Researcher: A tryptophan sits on a strand of our target, the IPT/TIG domain of human Plexin-D1, and a nanobody is modelled against it.

Target sequence: PLVHSLEPTMGPKAGGTRITIHGNDLHVGSELQVLVNDTDPCTELMRTDTSIACTMPEGALPAPVPVCVRFERRGCVHGNLTFWYM

Starting nanobody: QVQLQESGGGLVQAGGSLRLSCTTSGFTSNILLLSWFRQAPGEEREFVGAIIVITGEIYYADSVKGRFTISRDNAKNTFYLQMNSLKTEDTAVYYCAAVAWDLEIGSYRPYWGQGTQVTVSS

Structure prediction before any mutation:
């Protein structure tokens, strides 16, 4: 599986922004997580073969954070996904 | 057009101080966020601190809290980073960034300066 983009790329620090991650072969595997800043889950996850939608958590700093798509406790799927809290 | 210009970098001994300036010009819409980042050779760009323009709230990375101070001079369209108690680990190119509305893409995005080198010697 691969990921190549997310939208929107920015949202409020309070959290609650519904993001869509675009990619390929996203239907594979039994367990999928989207982690923000390596620790916080992107919640209410829905996925298709080509997309993942989820809700961004609250962030501590008005700064860019990495967004990681991970299957079955492996490392992040290749892609440089970044979301800017503001 | 839109420009961000950093200045104030240079060579300084550990324990010393330096003040960086970022002058913004050409923005036709309100700037939402002004930030400082830094990048050491071979490393990824790292957040240093930011001010949320409307509220005036200021945030710092943990690695610089208590040593660095952000301020603004609205009359001069200038955004400052006062760096005290400098360490060799602070050596990097420092960038300012502004998050503002980009009319061509119809959304907010960051605009970046070209950077200013800070070198802290032991």
């Amino acid at each position: 599986p691969l990921v190549h983009s997310l939208e929107p790329t920015m949202g409020p620090k309070a959290g609650g922004t519904r993001i869509t991650i675009h990619g390929n072969d996203l239907h594979v595997g039994s367990e999928l997580q989207v982690l923000v800043n390596d620790t916080d889950p992107c919640t209410e996850l829905m996925r298709t073969d080509t997309s993942i939608a989820c809700t961004m958590p609250e962030g501590a700093l008005p700064a860019p954070v990495p967004v990681c798509v991970r299957f079955e406790r492996r490392g992040c799927v290749h892609g440089n996904l970044t979301f800017w809290y503001m | 057009q839109v420009q961000l210009q950093e200045s104030g970098g240079g060579l300084v001994q550990a324990g010393g101080s330096l003040r960086l300036s970022c002058t913004t010009s050409g923005f036709t819409s309100n700037i939402l966020l002004l930030s400082w980042f830094r990048q050491a050779p071979g490393e990824e760009r790292e957040f240093v601190g930011a001010i949320i323009v409307i509220t005036g709230e200021i945030y710092y990375a943990d690695s610089v809290k208590g040593r660095f101070t952000i301020s603004r001079d609205n009359a001069k369209n200038t955004f400052y980073l006062q760096m005290n108690s400098l360490k060799t680990e602070d050596t990097a190119v420092y960038y300012c960034a502004a998050v503002a509305w980009d009319l061509e893409i119809g959304s907010y995005r960051p605009y970046w300066g070209q950077g200013t080198q800070v070198t802290v010697s032991s």

How do they meet?

Modeller: Numbering runs sequentially along each chain, without an antibody scheme. That tryptophan, target W84, touches binder F37 and W112 in the framework and V99 and P110 in CDR3. Binder V99 also meets target M10, and L32 meets target M86. Binder L33, F47 and Y59 cover the target's L61 to A63 loop. All structures and binding effects here are computed predictions, not laboratory measurements.

Researcher: The first step is L32Y+P110L. Is predicted binding stronger or weaker?

Modeller: Stronger, so this becomes the current lead. In CDR1, Y32 keeps the contact with target M86 and adds a hydrogen bond to its backbone, which leucine's side chain cannot make. L110 lies against target W84, as proline did. Binder Y108 gains target M86, while V99 leaves M10 and W84. Either mutation could be responsible.

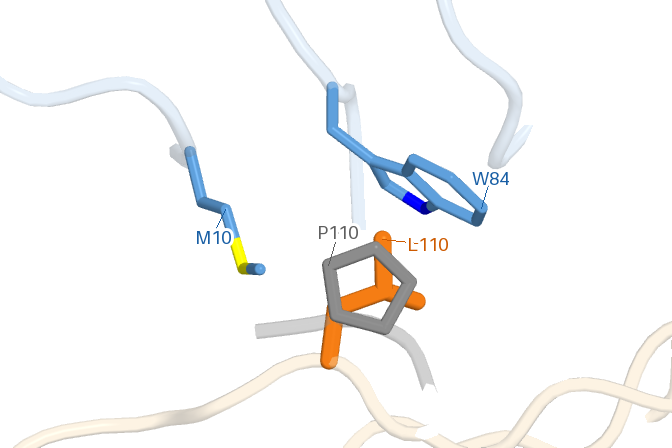
P110L beside target M10 and W84, with the old side chain gray, the new one orange and target residues blue. These views use one predicted model apiece and draw its polar contacts as dashes; only those that persist from model to model count as bonds in the text.

Researcher: Does L33E+Y108P+L110P improve affinity?

Modeller: No, predicted affinity drops sharply. L33 in CDR1 touched target P62, while Y108 and L110 in CDR3 touched target M86 and W84. Now no reliable pose emerges. A charge against nonpolar surface, or prolines constraining CDR3, could be to blame.

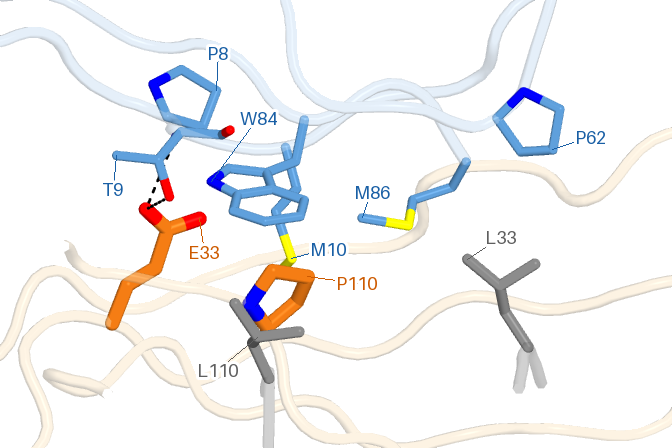
L110P and L33E, with target residues including M10, P62, W84 and M86.

Researcher: Does V99I make the nanobody a weaker binder?

Modeller: No, a slightly stronger one in the prediction, and it becomes the current lead. Valine at this CDR3 position was touching target M86; isoleucine reaches M10 as well. Its extra carbon plausibly fills space between the two methionines.

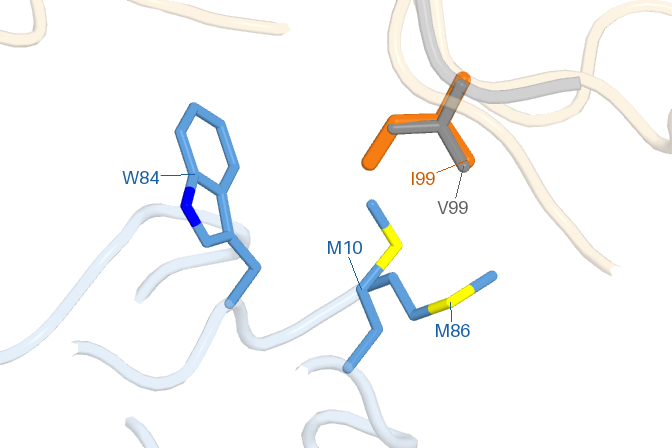
V99I with target M10, W84 and M86.

Researcher: Would Y108L+R109A+L110P, all in CDR3, make binding worse or better?

Modeller: Neither, as modelled, so the current lead stays. L108 still meets target M86, A109 grazes M10 as arginine did, and P110 touches M10 besides W84. Binder Y32 and I99 lose target M86, but binder L33 gains P62 and W84, and F47 gains P62. These shifts may cancel out.

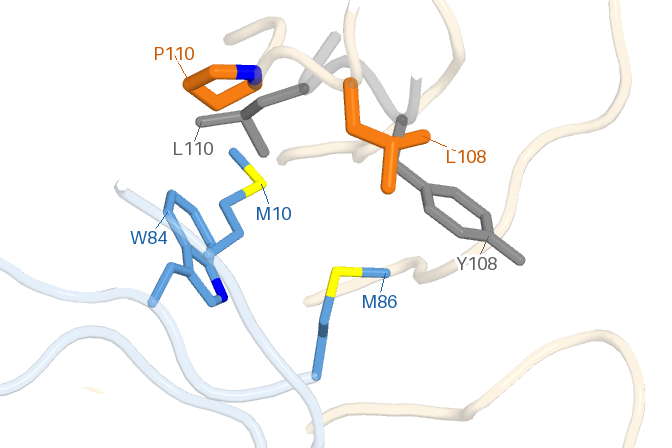
L110P and Y108L with target M10, W84 and M86.

Researcher: Tell me if Y32R+I52D+Y108L compromises binding.

Modeller: Yes, predicted binding suffers badly. R32 only brushes target M86, losing tyrosine's packing and hydrogen bond. Position 52 in CDR2 has no lasting contact either way, and L108 keeps target M86. Binder L33 and F47 gain target P62. Arginine may suit the nonpolar methionine poorly, though this step doesn't isolate it.

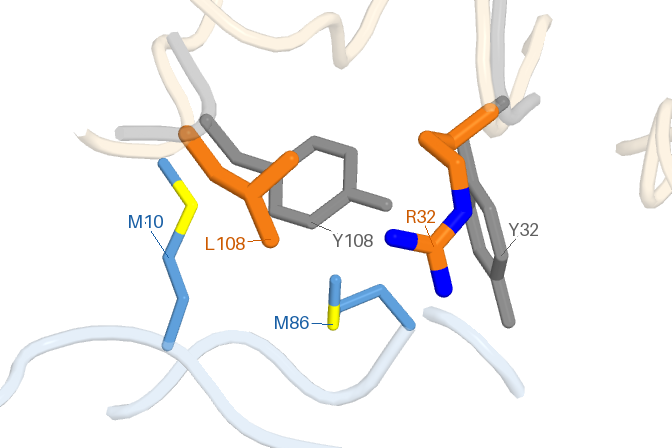
Y108L and Y32R with target M10 and M86.

Researcher: Pick the word for binding with Y32V+I99W+Y108W: stronger or weaker?

Modeller: Far weaker, by prediction. All three original residues touched target M86, with I99 also on M10, and the variant cannot be placed with confidence. Two tryptophans may crowd the methionines, while valine lacks tyrosine's reach.

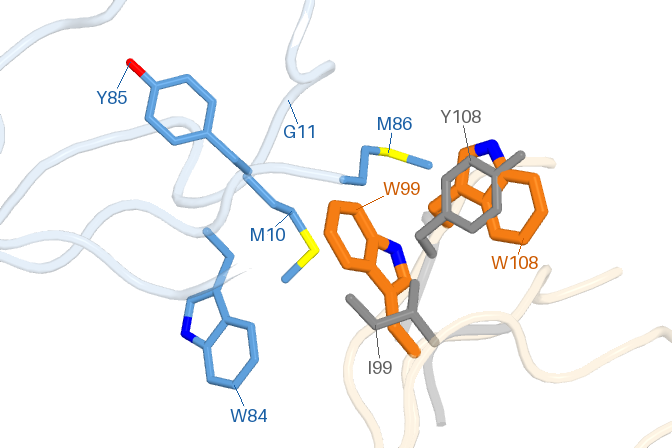
I99W and Y108W, with target residues including M10, W84 and M86.

Researcher: Is affinity improved by A50L+Y59V+Y108E?

Modeller: No, computed affinity falls steeply, with no dependable pose. In CDR2, A50 skimmed target P62 and Y59 spanned K13, L61 and P62. Leucine may not fit, valine probably cannot cover that span, and glutamate puts charge where Y108 met target M86.

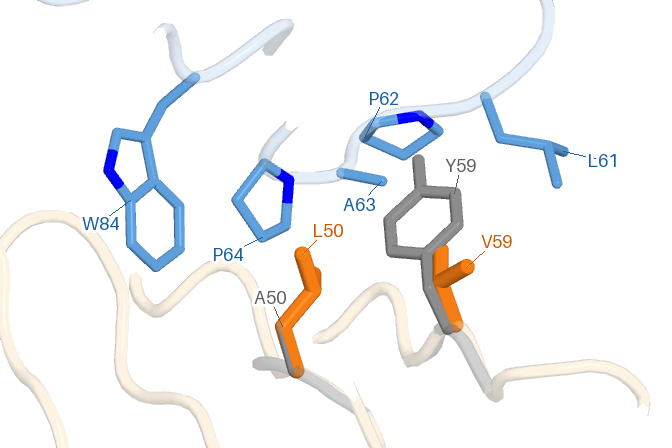
Y59V and A50L with target L61 to P64 and W84, the old binder overlaid on the new pose.

Researcher: Does L33N+I99A+L110V weaken binding?

Modeller: Yes, greatly, in the prediction. In the current lead, L33 rests on target M86, I99 on M10 and M86, and L110 on W84. The variant finds no convincing placement, perhaps because one polar and two smaller side chains offer too little hydrophobic surface.

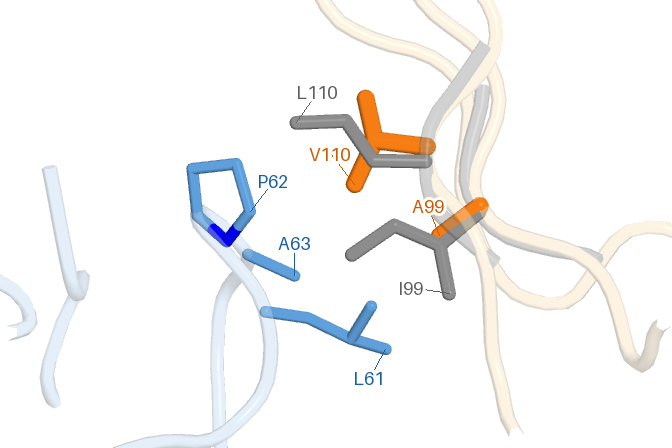
L110V and I99A with target L61, P62 and A63, the old binder overlaid on the new pose.

Researcher: Would Y108L alone make binding worse or better?

Modeller: Slightly worse, as modelled. Leucine retains target M86, while binder L33 gains target P62 and I99 gains W84. The contacts don't explain the dip.

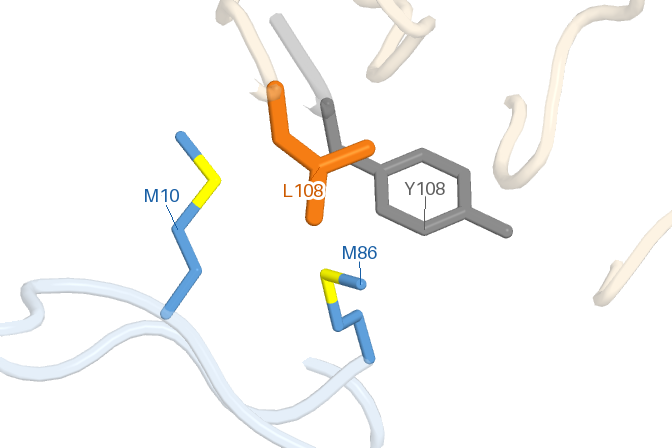
Y108L with target M10 and M86.

Researcher: Tell me whether L33Q+Y108L+L110P compromises binding.

Modeller: Yes, severely, by prediction. The old side chains met target M86 and W84; the new ones have no trustworthy pose. Y108L+L110P was tolerated alongside R109A, so suspicion falls on polar glutamine at 33, without proof.

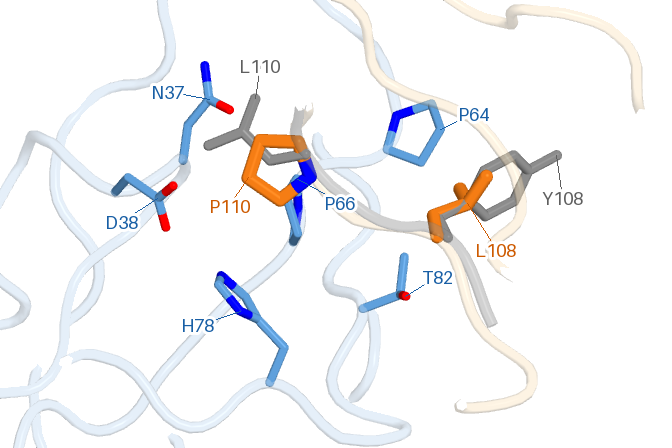
L110P and Y108L, with target residues including P64, P66 and H78, the old binder overlaid on the new pose.

Researcher: Stronger or weaker with Y59Q+L110V?

Modeller: Much weaker is the expectation, and the pose is unresolved. Y59 lay across target K13, L61 and P62, and L110 against W84. Losing the broad ring, shortening the leucine, or both may undo that packing.

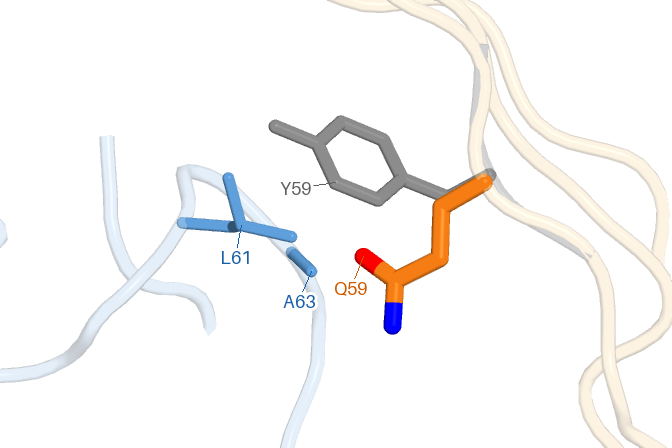
Y59Q with target L61 and A63, the old binder overlaid on the new pose.

Researcher: Does I52D alone improve affinity?

Modeller: No, predicted affinity is steady, and the mutation isn't kept. Neither side chain holds a target contact. Binder L33 gains target P62, and Y32 loses its hydrogen bond, suggesting that bond is dispensable. With I52D neutral and Y108L mildly harmful, Y32R looks the likeliest cause of their combined drop.

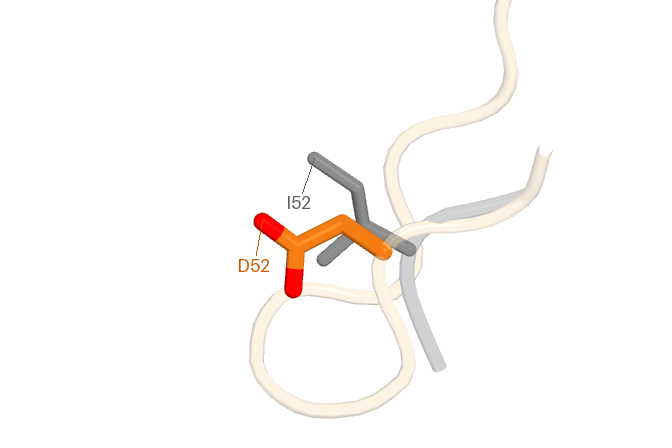
I52D, with no target residue near enough to draw.

Researcher: Does A50W make it a weaker binder?

Modeller: Yes, a far weaker one by prediction, with no credible pose. Alanine only skimmed target P62, and tryptophan may simply be too large there, which also fits the step containing A50L.

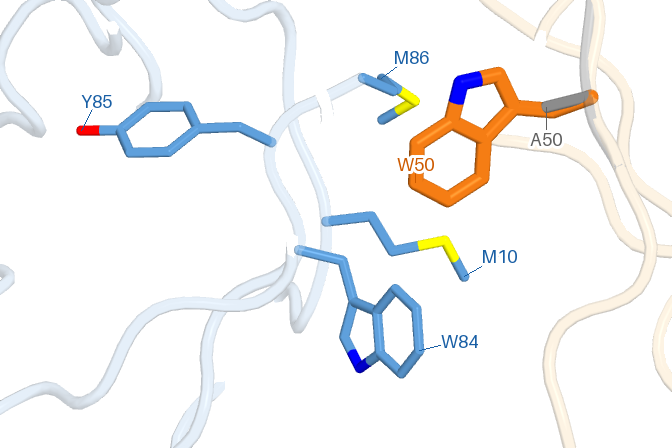
A50W with target M10, W84, Y85 and M86, the old binder overlaid on the new pose.

Researcher: Would N30S+I58T+R109A make binding worse or better?

Modeller: Slightly better as computed, and this becomes the current lead. Positions 30 in CDR1 and 58 in CDR2 make no persistent contact before or after, and 109 still only grazes target M10. Binder L33 gains target P62, but that also happened in steps that didn't help, so the cause is unclear.

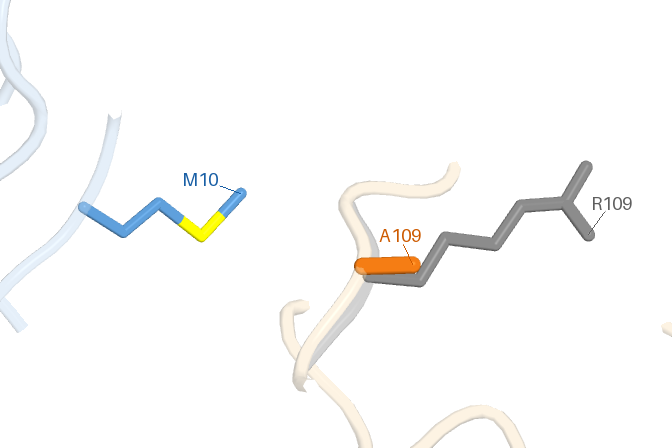
R109A with target M10.

Researcher: Tell me if Y108L compromises binding in this current lead.

Modeller: Yes, predicted binding is plainly worse. Leucine again keeps target M86, and binder I99 gains target W84. Tyrosine's ring may pair with methionine's sulfur in a way an aliphatic chain cannot.

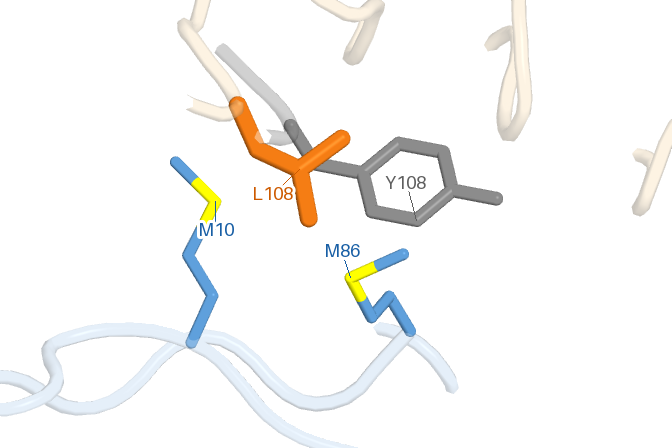
Y108L with target M10 and M86.

Researcher: And Y108I: stronger or weaker?

Modeller: Far weaker, as modelled. Isoleucine touches target M10 as well as M86, and binder I99 gains target W84, so added contacts are no guarantee. The missing ring may matter, and branching near the backbone may strain CDR3.

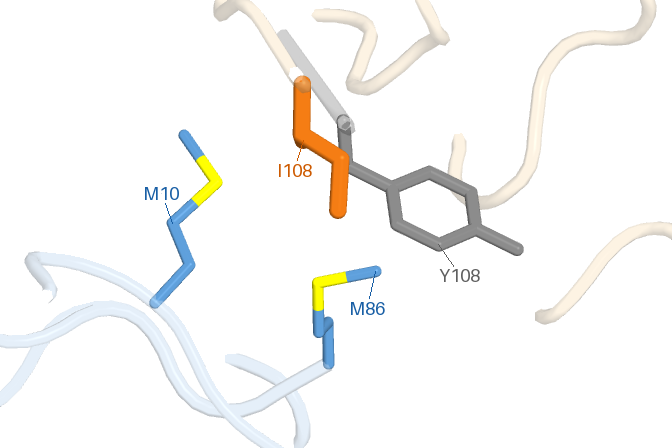
Y108I with target M10 and M86.

Researcher: Which design comes out best?

Modeller: The one carrying N30S+L32Y+I58T+V99I+R109A+P110L. It is predicted to bind far better than the start, with moderate confidence in its interface.

Final sequence: QVQLQESGGGLVQAGGSLRLSCTTSGFTSSIYLLSWFRQAPGEEREFVGAIIVITGETYYADSVKGRFTISRDNAKNTFYLQMNSLKTEDTAVYYCAAIAWDLEIGSYALYWGQGTQVTVSS

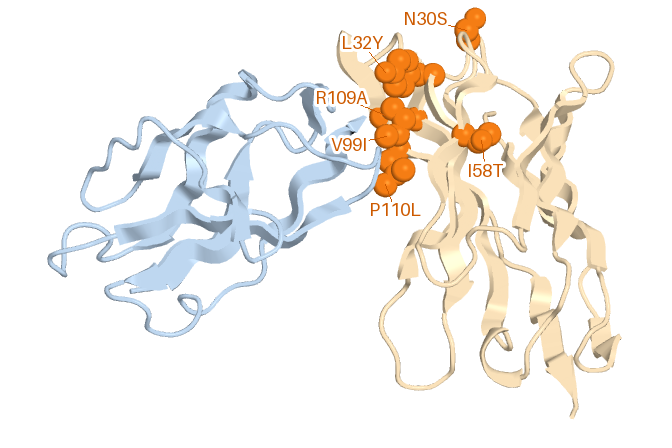
The final complex, target pale blue and binder pale orange, with side chains that differ from the start as orange spheres.

Researcher: What does this target want from a binder?

Modeller: The predictions favor broad hydrophobic and aromatic cover. Binder F37, L110 and W112 surround target W84, with F37 also on P64. Binder Y32, I99 and Y108 gather on target M86, with I99 reaching M10. Binder L33, F47 and Y59 cover the target's L61 to A63 loop, with Y59 also on K13.

Single mutations support isoleucine at 99, tyrosine at 108 and a small residue at 50. Evidence for Y32, L33, Y59 and L110 comes only from combinations, and the framework aromatics were never varied. The predictions disfavor bulk at 50 and aliphatic replacements at 108, and, less certainly, polar residues at 33, arginine at 32 and losing the ring at 59.